# Fitting an antibody to SpoVG

The surface covered here, on the bacterial putative septation protein SpoVG, combines a serine- and glycine-rich loop, an arginine-bearing loop and strands with exposed hydrophobic side chains. Every structure and outcome below is predicted, and none is measured.

Target: MQITDVKIRKVATEGRMKALASITLDHEFVVHDLRIIEGSSGLFVAMPSKRTPEGIFRDIAHPINGEMRQKVEAAVLETYSNMDVEILDPQHVSYGTHE

Starting antibody Fv: VH: EVQLVQSGAEVKKPGASVKVSCKASGYTFTDGDMYWVRQAPGQGLEWIGEIFPRYGHLNFNEKFKSRATLTVDTSTSTAYLELSSLRSEDTAVYYCARYDFEHYWGQGTLVTVSS VL: DIQMTQSPSSLSASVGDRVTITCKASQNIGTSLAWFQQKPGKAPKGLIRSASTLDSGVPSRFSGSGSGTDFTLTISSLQPEDFATYYCQQGYNGTMTFGQGTKVEIK

Modelled complex:
Amino acid sequence: MQITDVKIRKVATEGRMKALASITLDHEFVVHDLRIIEGSSGLFVAMPSKRTPEGIFRDIAHPINGEMRQKVEAAVLETYSNMDVEILDPQHVSYGTHE
Amino acid sequence: EVQLVQSGAEVKKPGASVKVSCKASGYTFTDGDMYWVRQAPGQGLEWIGEIFPRYGHLNFNEKFKSRATLTVDTSTSTAYLELSSLRSEDTAVYYCARYDFEHYWGQGTLVTVSS
Amino acid sequence: DIQMTQSPSSLSASVGDRVTITCKASQNIGTSLAWFQQKPGKAPKGLIRSASTLDSGVPSRFSGSGSGTDFTLTISSLQPEDFATYYCQQGYNGTMTFGQGTKVEIK
């Protein structure tokens, strides 16, 4: 299973969530609402989730093995990193500061 | 104010386990990435792992992955580190820390593994 | 794993001196680098995030610079409260690694 497209929308506001992402699988299936999150050991990719009645978040779409999870994360984060190199000032209209 | 208050010092025998707590206040607990670091006497800082409760994110230094467990109790805003199969070289001060653009640290917990 | 190498391991300096500490990463980490200060018996305290951004309440005599693999912490005019051990820390690509530390001692 190959990731055949990655689309990213950067979030211009302050916070741990840096971007939203969508991935296309084998040119045939799209998953929306992946999130690029800044953690203490660097960026990671959170899967689309819904809040349960208990107040926890549960993934609604996710890789079922470590190889596929790594493939998704690498593709999304590489695409994100290339956007940072090309953007010298904010590309998003924002009501906050640059940070 | 962000505050991280850790449990008291522990003395353990080799082969035992220890569970260190870190109670957080001054922020929405699930919105923070938390990590654990240890410092052996006279030594530098060594990362153990991280947990980001909101996203269910866990990540470990490979050195500790087989022996370390990170958990949280969101009802008490408390994070836990459990380290099993203790050895004398596990004697260290154990710190919890929060990352939210800046780094906030607990006061440390001395764990002594008697030889 | 990304190795972080600090230089020097220790230094002696006088109040008022300019102090420079370097940190080298074994691979490109962009600006994913922080600096910490630790005094004996205390937890580390954050100084610099993202290579060059001062944390809240950190005196302006502290500055950080660099990107990629080479990073510098500078104390422009050393004060008595600055005698401590300093650590760089990378948080890039799923790992966290600290430099071995630089002890700044009174001359």

Numbering is sequential along each chain. The starting antibody is the current lead until a design improves on it.

## The target's two loops

Problem: Heavy-chain Asp100 forms a salt bridge with target Arg16, and light-chain Thr95 shares a backbone hydrogen bond with target Ser41. Asp100Thr with Thr95Val: gain, loss, or wash?

Solution: A large predicted loss. No reliable pose emerges, perhaps partly because threonine lacks the charge to pair with arginine.

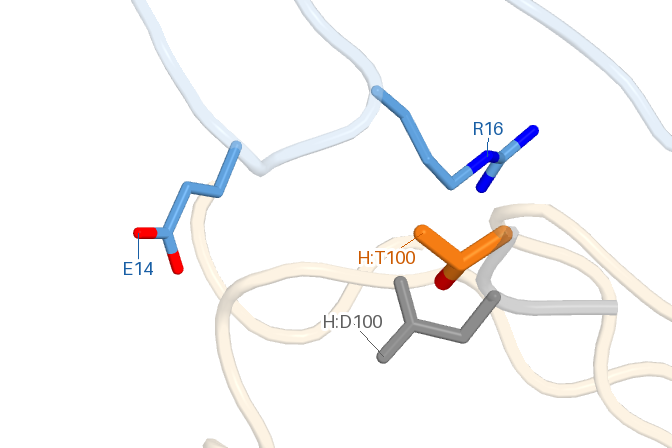
Heavy-chain Asp100Thr, with the old side chain gray, the new one orange, and target Glu14 and Arg16 blue. Only one of the repeated predictions is pictured each time, with dashes for its possible hydrogen bonds; a bond that most other predictions lack is treated as absent in the text.

Problem: Heavy-chain Tyr35 and light-chain Met96 rest against target Ser40. Is complex formation favoured or disfavoured by Tyr35Phe with Met96Thr?

Solution: Strongly disfavoured, the prediction says. The pose is uncertain, but trimming both side chains may loosen the fit around that serine.

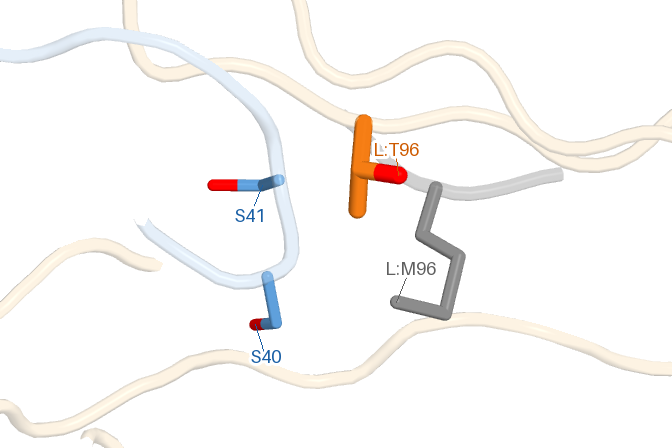
Light-chain Met96Thr beside target Ser40 and Ser41.

Problem: Heavy-chain Phe52 touches target Arg16, Ile37 and Phe44, heavy-chain Phe101 meets target Glu14 and Gly15, and light-chain Ile29 has no lasting contact. Does the design with Phe52Trp, Phe101Gly and Ile29Val gain or lose affinity?

Solution: Predicted affinity drops sharply. Enlarging one ring and deleting another could spoil the fit, though there is no dependable pose to check.

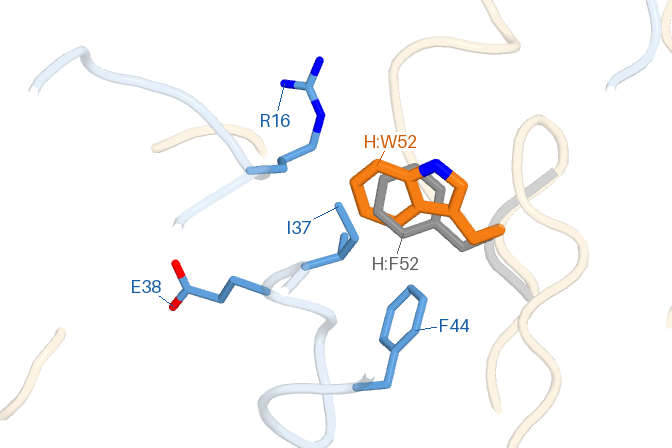
Heavy-chain Phe52Trp, overlaid on the earlier pose, with target Arg16, Ile37 and Phe44.

Problem: Heavy-chain Tyr55 covers target Ile37, Phe44 and Ala46, heavy-chain Asp100 pairs with target Arg16, and light-chain Gly91 bonds backbone to backbone with target Gly42. How would Tyr55His, Asp100Leu and Gly91Ser change the interaction?

Solution: They are expected to weaken it greatly. Placement becomes unclear, with lost charge and reduced hydrophobic cover as plausible causes.

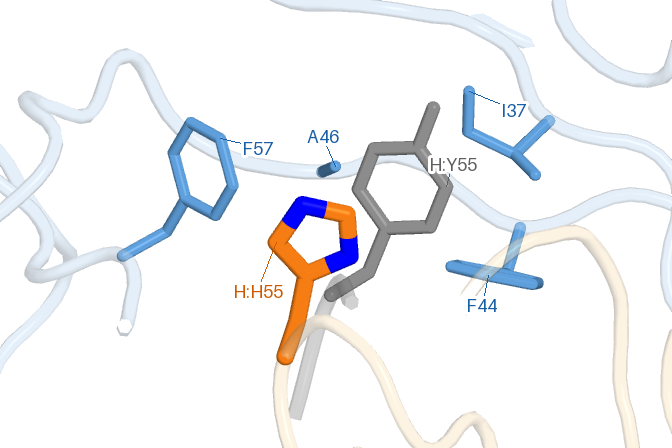
Heavy-chain Tyr55His, overlaid on the earlier pose, with target Ile37, Phe44 and Ala46.

Problem: Heavy-chain Tyr99 hydrogen-bonds to target Glu38 and lies along Glu38 to Ser40. Light-chain Tyr92 and Asn93 graze target Ser41 and Gly42. Are Tyr99Trp, Tyr92Asn and Asn93Lys worth making?

Solution: Probably, yes. A gain is predicted, and this becomes the current lead. Tryptophan loses the hydrogen bond but keeps the packing and extends it to target Arg16. Light-chain Asn92 adds a backbone bond to target Ser41, while the lysine stays peripheral. Either new contact could contribute.

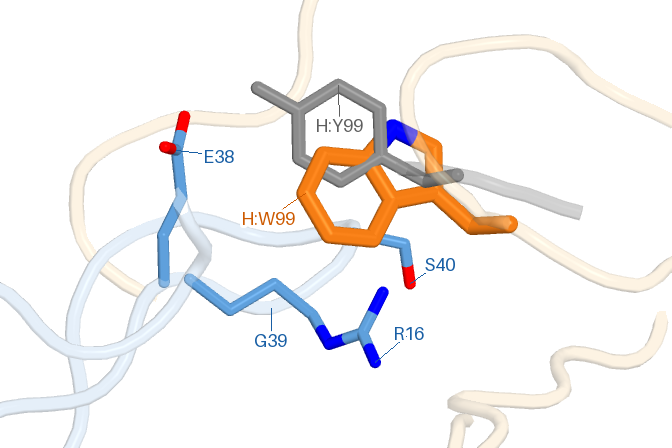
Heavy-chain Tyr99Trp with target Arg16, Glu38, Gly39 and Ser40.

Problem: Light-chain Gly91 brushes the target's serine loop, while light-chain Asn92 and Gly94 make backbone bonds to target Ser41. Would Gly91Gln, Asn92Gln and Gly94Ala give a better binder?

Solution: No, a far worse one is predicted, without a settled pose. This antibody loop may need glycine's small size or flexibility.

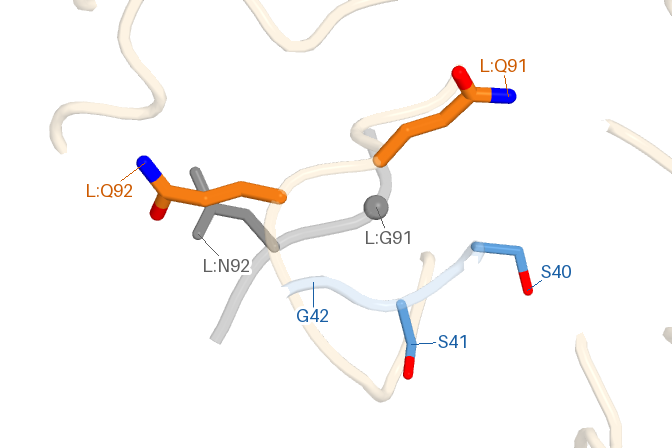
Light-chain Gly91Gln and Asn92Gln, overlaid on the earlier pose, with target Ser40 to Gly42.

Problem: Heavy-chain Glu50 hydrogen-bonds to target Ser40 and Ser41, and light-chain Lys93 skims the same loop. Glu50Asn with Lys93Asn: gain, loss, or wash?

Solution: A large computed loss, leaving the pose unresolved. The shorter, neutral replacement for glutamate may fail to hold both serines.

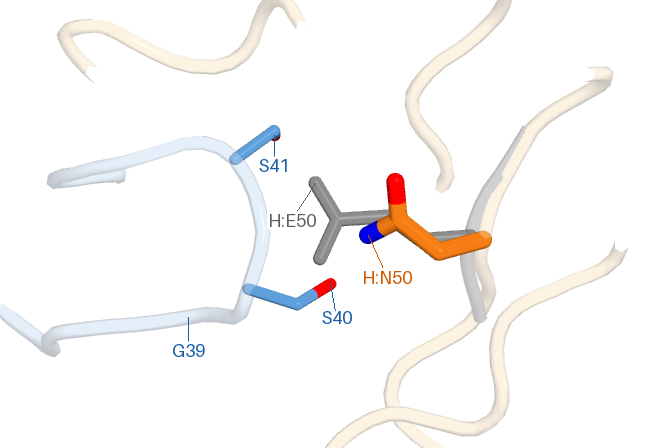
Heavy-chain Glu50Asn, overlaid on the earlier pose, with target Gly39 to Ser41.

## The strands and their borders

Problem: Heavy-chain Pro53 and Gly56 make no consistent target contact, and light-chain Thr95 has its backbone bond to target Ser41. Do Pro53Trp, Gly56Asn and Thr95Ile favour or disfavour complex formation?

Solution: They strongly favour it in the prediction, and all three join the current lead. Tryptophan lies against target Gly55, Ile56 and Phe57, asparagine hydrogen-bonds to target Asp59 and the Phe57 backbone, and isoleucine keeps the backbone bond. Heavy-chain Asp31 and Asp33 gain salt bridges to target Arg16, giving up hydrogen bonds to target Arg16 and Ser40 respectively. The wider footprint probably helps.

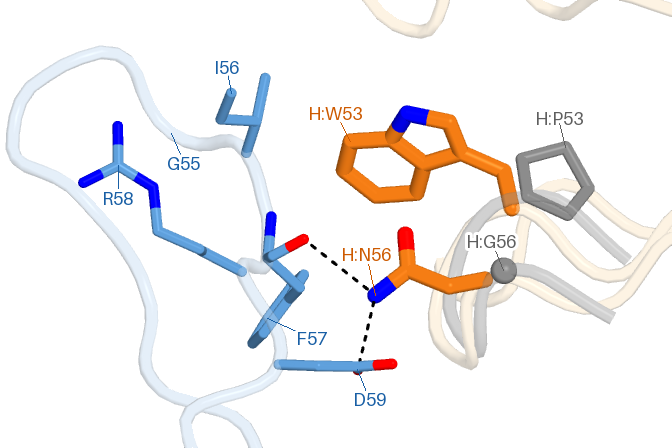
Heavy-chain Pro53Trp and Gly56Asn beside target Gly55 to Asp59.

Problem: Heavy-chain Phe101 now lacks a stable contact, while light-chain Ile95 bonds to the backbone of target Ser41. Does the design with Phe101Tyr and Ile95Leu gain or lose affinity?

Solution: It gains predicted affinity and becomes the current lead. Tyrosine leans on target Arg16 and hydrogen-bonds to target Lys18, Glu38 and the Gly15 backbone. Leucine only brushes target Ser41, so the hydroxyl's fit among polar groups seems the likelier benefit.

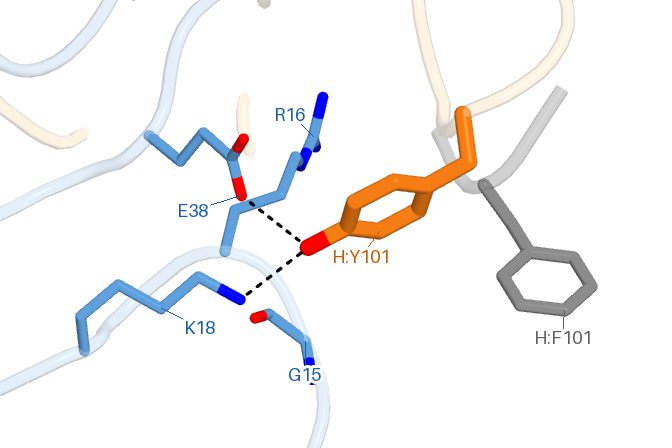
Heavy-chain Phe101Tyr with target Gly15, Arg16, Lys18 and Glu38.

Problem: Heavy-chain Phe52 still contacts target Arg16, Ile37 and Phe44, and heavy-chain His57 also meets Phe44. How would Phe52Tyr and His57Tyr change the interaction?

Solution: Little change is predicted, so the current lead stays. Both tyrosines touch target Phe44. Heavy-chain Tyr52 trades target Ile37 for Gly39 and a bond to the Ser40 backbone, but heavy-chain Glu50 loses its bond to the target Ser41 backbone. Gains and losses may cancel.

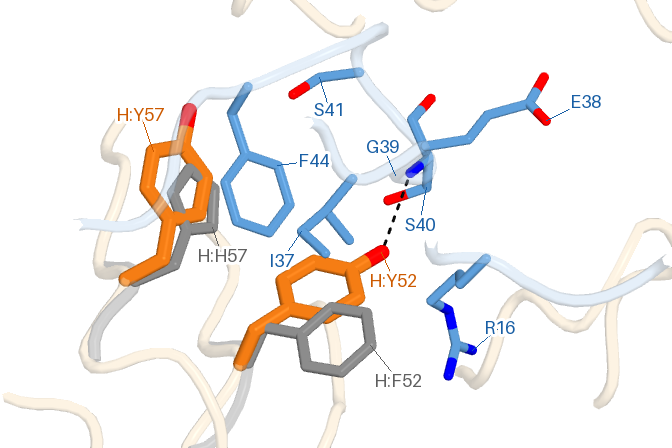
Heavy-chain Phe52Tyr and His57Tyr with target Arg16, Ile37, Ser40 and Phe44.

## Around target Ser40, Arg16 and Phe44

Problem: Heavy-chain Tyr35 sits against target Ser40, and heavy-chain Glu50 bonds to both loop serines. Are Tyr35Asp and Glu50Arg worth making?

Solution: Probably not; binding is predicted to fall steeply. No convincing pose forms, possibly because bulky, positive arginine cannot replace glutamate as a hydrogen-bond acceptor.

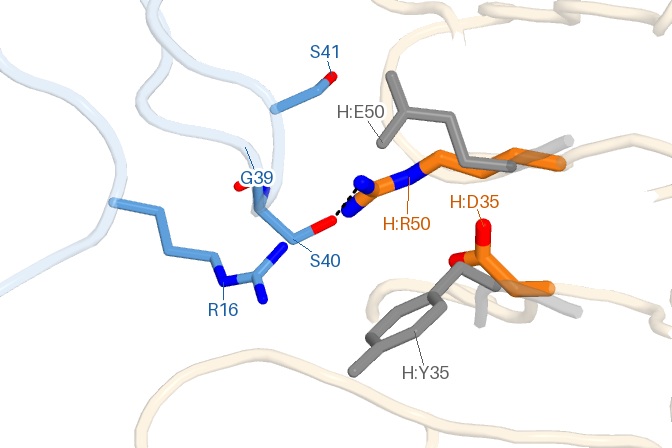
Heavy-chain Glu50Arg and Tyr35Asp with target Arg16, Ser40 and Ser41.

Problem: Heavy-chain Asp33 pairs with target Arg16, heavy-chain His57 touches target Phe44, and light-chain Gly94 bonds to target Ser41. Would Asp33Asn, His57Lys and Gly94Thr give a better binder?

Solution: No, a much worse one is expected. The pose is too uncertain to read, but removing a salt bridge and crowding a glycine position could both hurt.

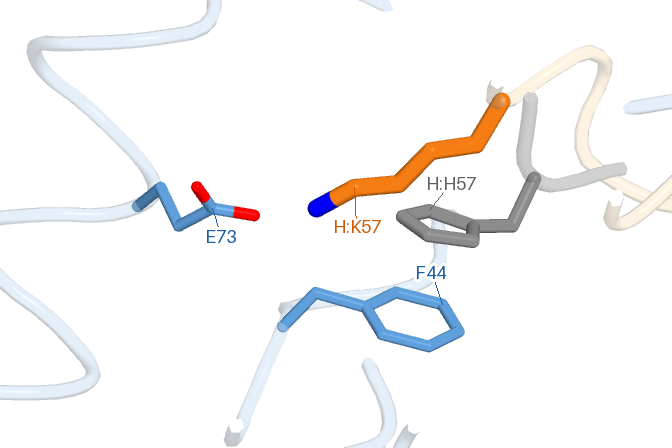
Heavy-chain His57Lys with target Phe44 and Glu73.

Problem: Heavy-chain Phe52 and His57 share target Phe44, and light-chain Met96 meets target Ser40. Phe52Glu, His57Leu and Met96Ser: gain, loss, or wash?

Solution: A large predicted loss. Both heavy-chain replacements still reach target Phe44, and glutamate forms a salt bridge with target Arg16 but leaves Ile37. Serine hardly reaches the target. Heavy-chain Asp33 loses its salt bridge, and heavy-chain Glu50 and Asn59 lose bonds to target Ser41. The new charge pair apparently cannot compensate.

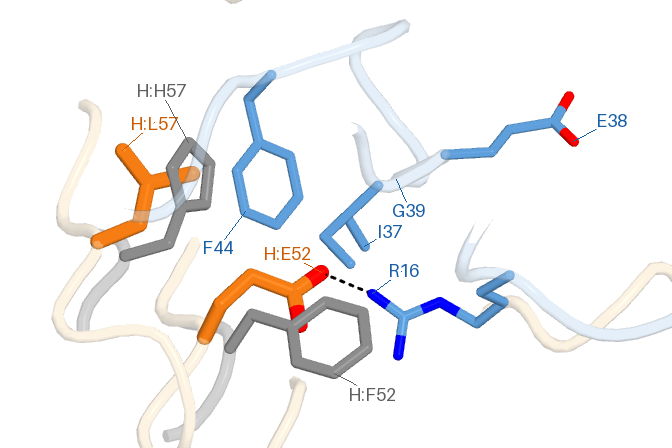
Heavy-chain Phe52Glu and His57Leu with target Arg16, Ile37 and Phe44.

Problem: Heavy-chain Phe52 spans target Arg16, Ile37 and Phe44, while heavy-chain Arg98 holds a like charge near Arg16. Is complex formation favoured by Phe52Tyr with Arg98Glu?

Solution: It is computed to be strongly disfavoured. Glutamate pairs with target Arg16, and tyrosine again bonds to the target Ser40 backbone. However, Arg16 loses its bridge to heavy-chain Asp31 and its packing with heavy-chain Trp99, and heavy-chain Tyr101 releases target Lys18. Since Phe52Tyr is tolerated alongside His57Tyr, suspicion falls on the charge reversal, though no design isolates it.

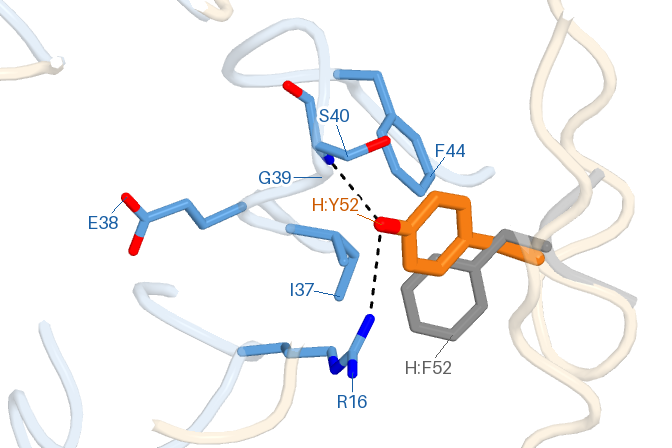
Heavy-chain Phe52Tyr with target Arg16, Ile37, Ser40 and Phe44.

## Target Phe57 and Ser41

Problem: Heavy-chain Trp53 covers target Ile56 and Phe57, heavy-chain Asn56 bonds to target Phe57 and Asp59, and light-chain Asn92 bonds to target Ser41. Does the design with Trp53Pro, Asn56Gly and Asn92Tyr gain or lose affinity?

Solution: Its modelled affinity is far lower. Tyrosine keeps the backbone bond, but both heavy-chain positions let go of the strand, and target Arg16 loses its bridges to heavy-chain Asp31 and Asp33. This suggests that the tryptophan and asparagine matter, without separating their roles.

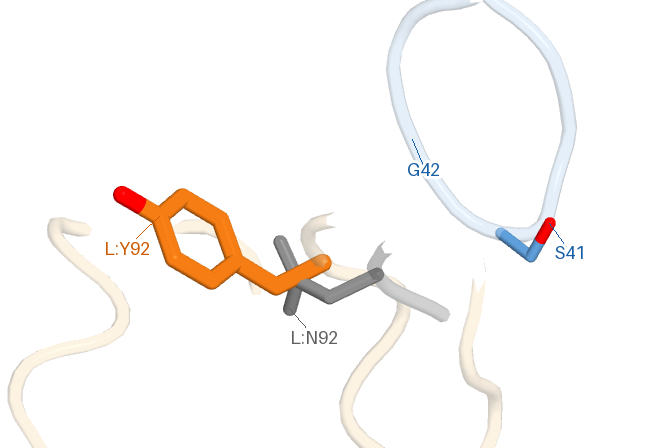
Light-chain Asn92Tyr beside target Ser41 and Gly42.

## The whole interface

The best design carries heavy-chain Pro53Trp, Gly56Asn, Tyr99Trp and Phe101Tyr with light-chain Tyr92Asn, Asn93Lys and Thr95Leu. It is predicted to bind far better than the start, with a confidently modelled interface.

Final sequence: VH: EVQLVQSGAEVKKPGASVKVSCKASGYTFTDGDMYWVRQAPGQGLEWIGEIFWRYNHLNFNEKFKSRATLTVDTSTSTAYLELSSLRSEDTAVYYCARWDYEHYWGQGTLVTVSS VL: DIQMTQSPSSLSASVGDRVTITCKASQNIGTSLAWFQQKPGKAPKGLIRSASTLDSGVPSRFSGSGSGTDFTLTISSLQPEDFATYYCQQGNKGLMTFGQGTKVEIK

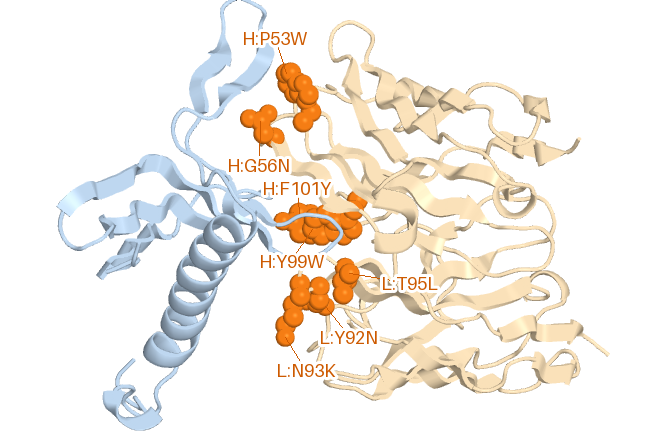
The final complex, target pale blue and antibody pale orange, with side chains that differ from the start as orange spheres.

On the target's strands, the predictions favour aromatic cover from heavy-chain Phe52, Trp53 and Tyr55, with hydrogen bonds from Asn56. Around target Arg16, they favour acidic heavy-chain Asp31 and Asp33, the broad ring of Trp99 and the hydroxyl-bearing ring of Tyr101. The serine loop suits an acceptor at heavy-chain Glu50, packing from heavy-chain Tyr35 and light-chain Met96, and backbone bonds from light-chain residues 92 to 94.

Judging from combined changes, the predictions discourage enlarging light-chain Gly91 or Gly94, removing the acids at heavy-chain 33, 50 or 100, and placing glutamate at heavy-chain 52 or 98, even though it pairs with target Arg16.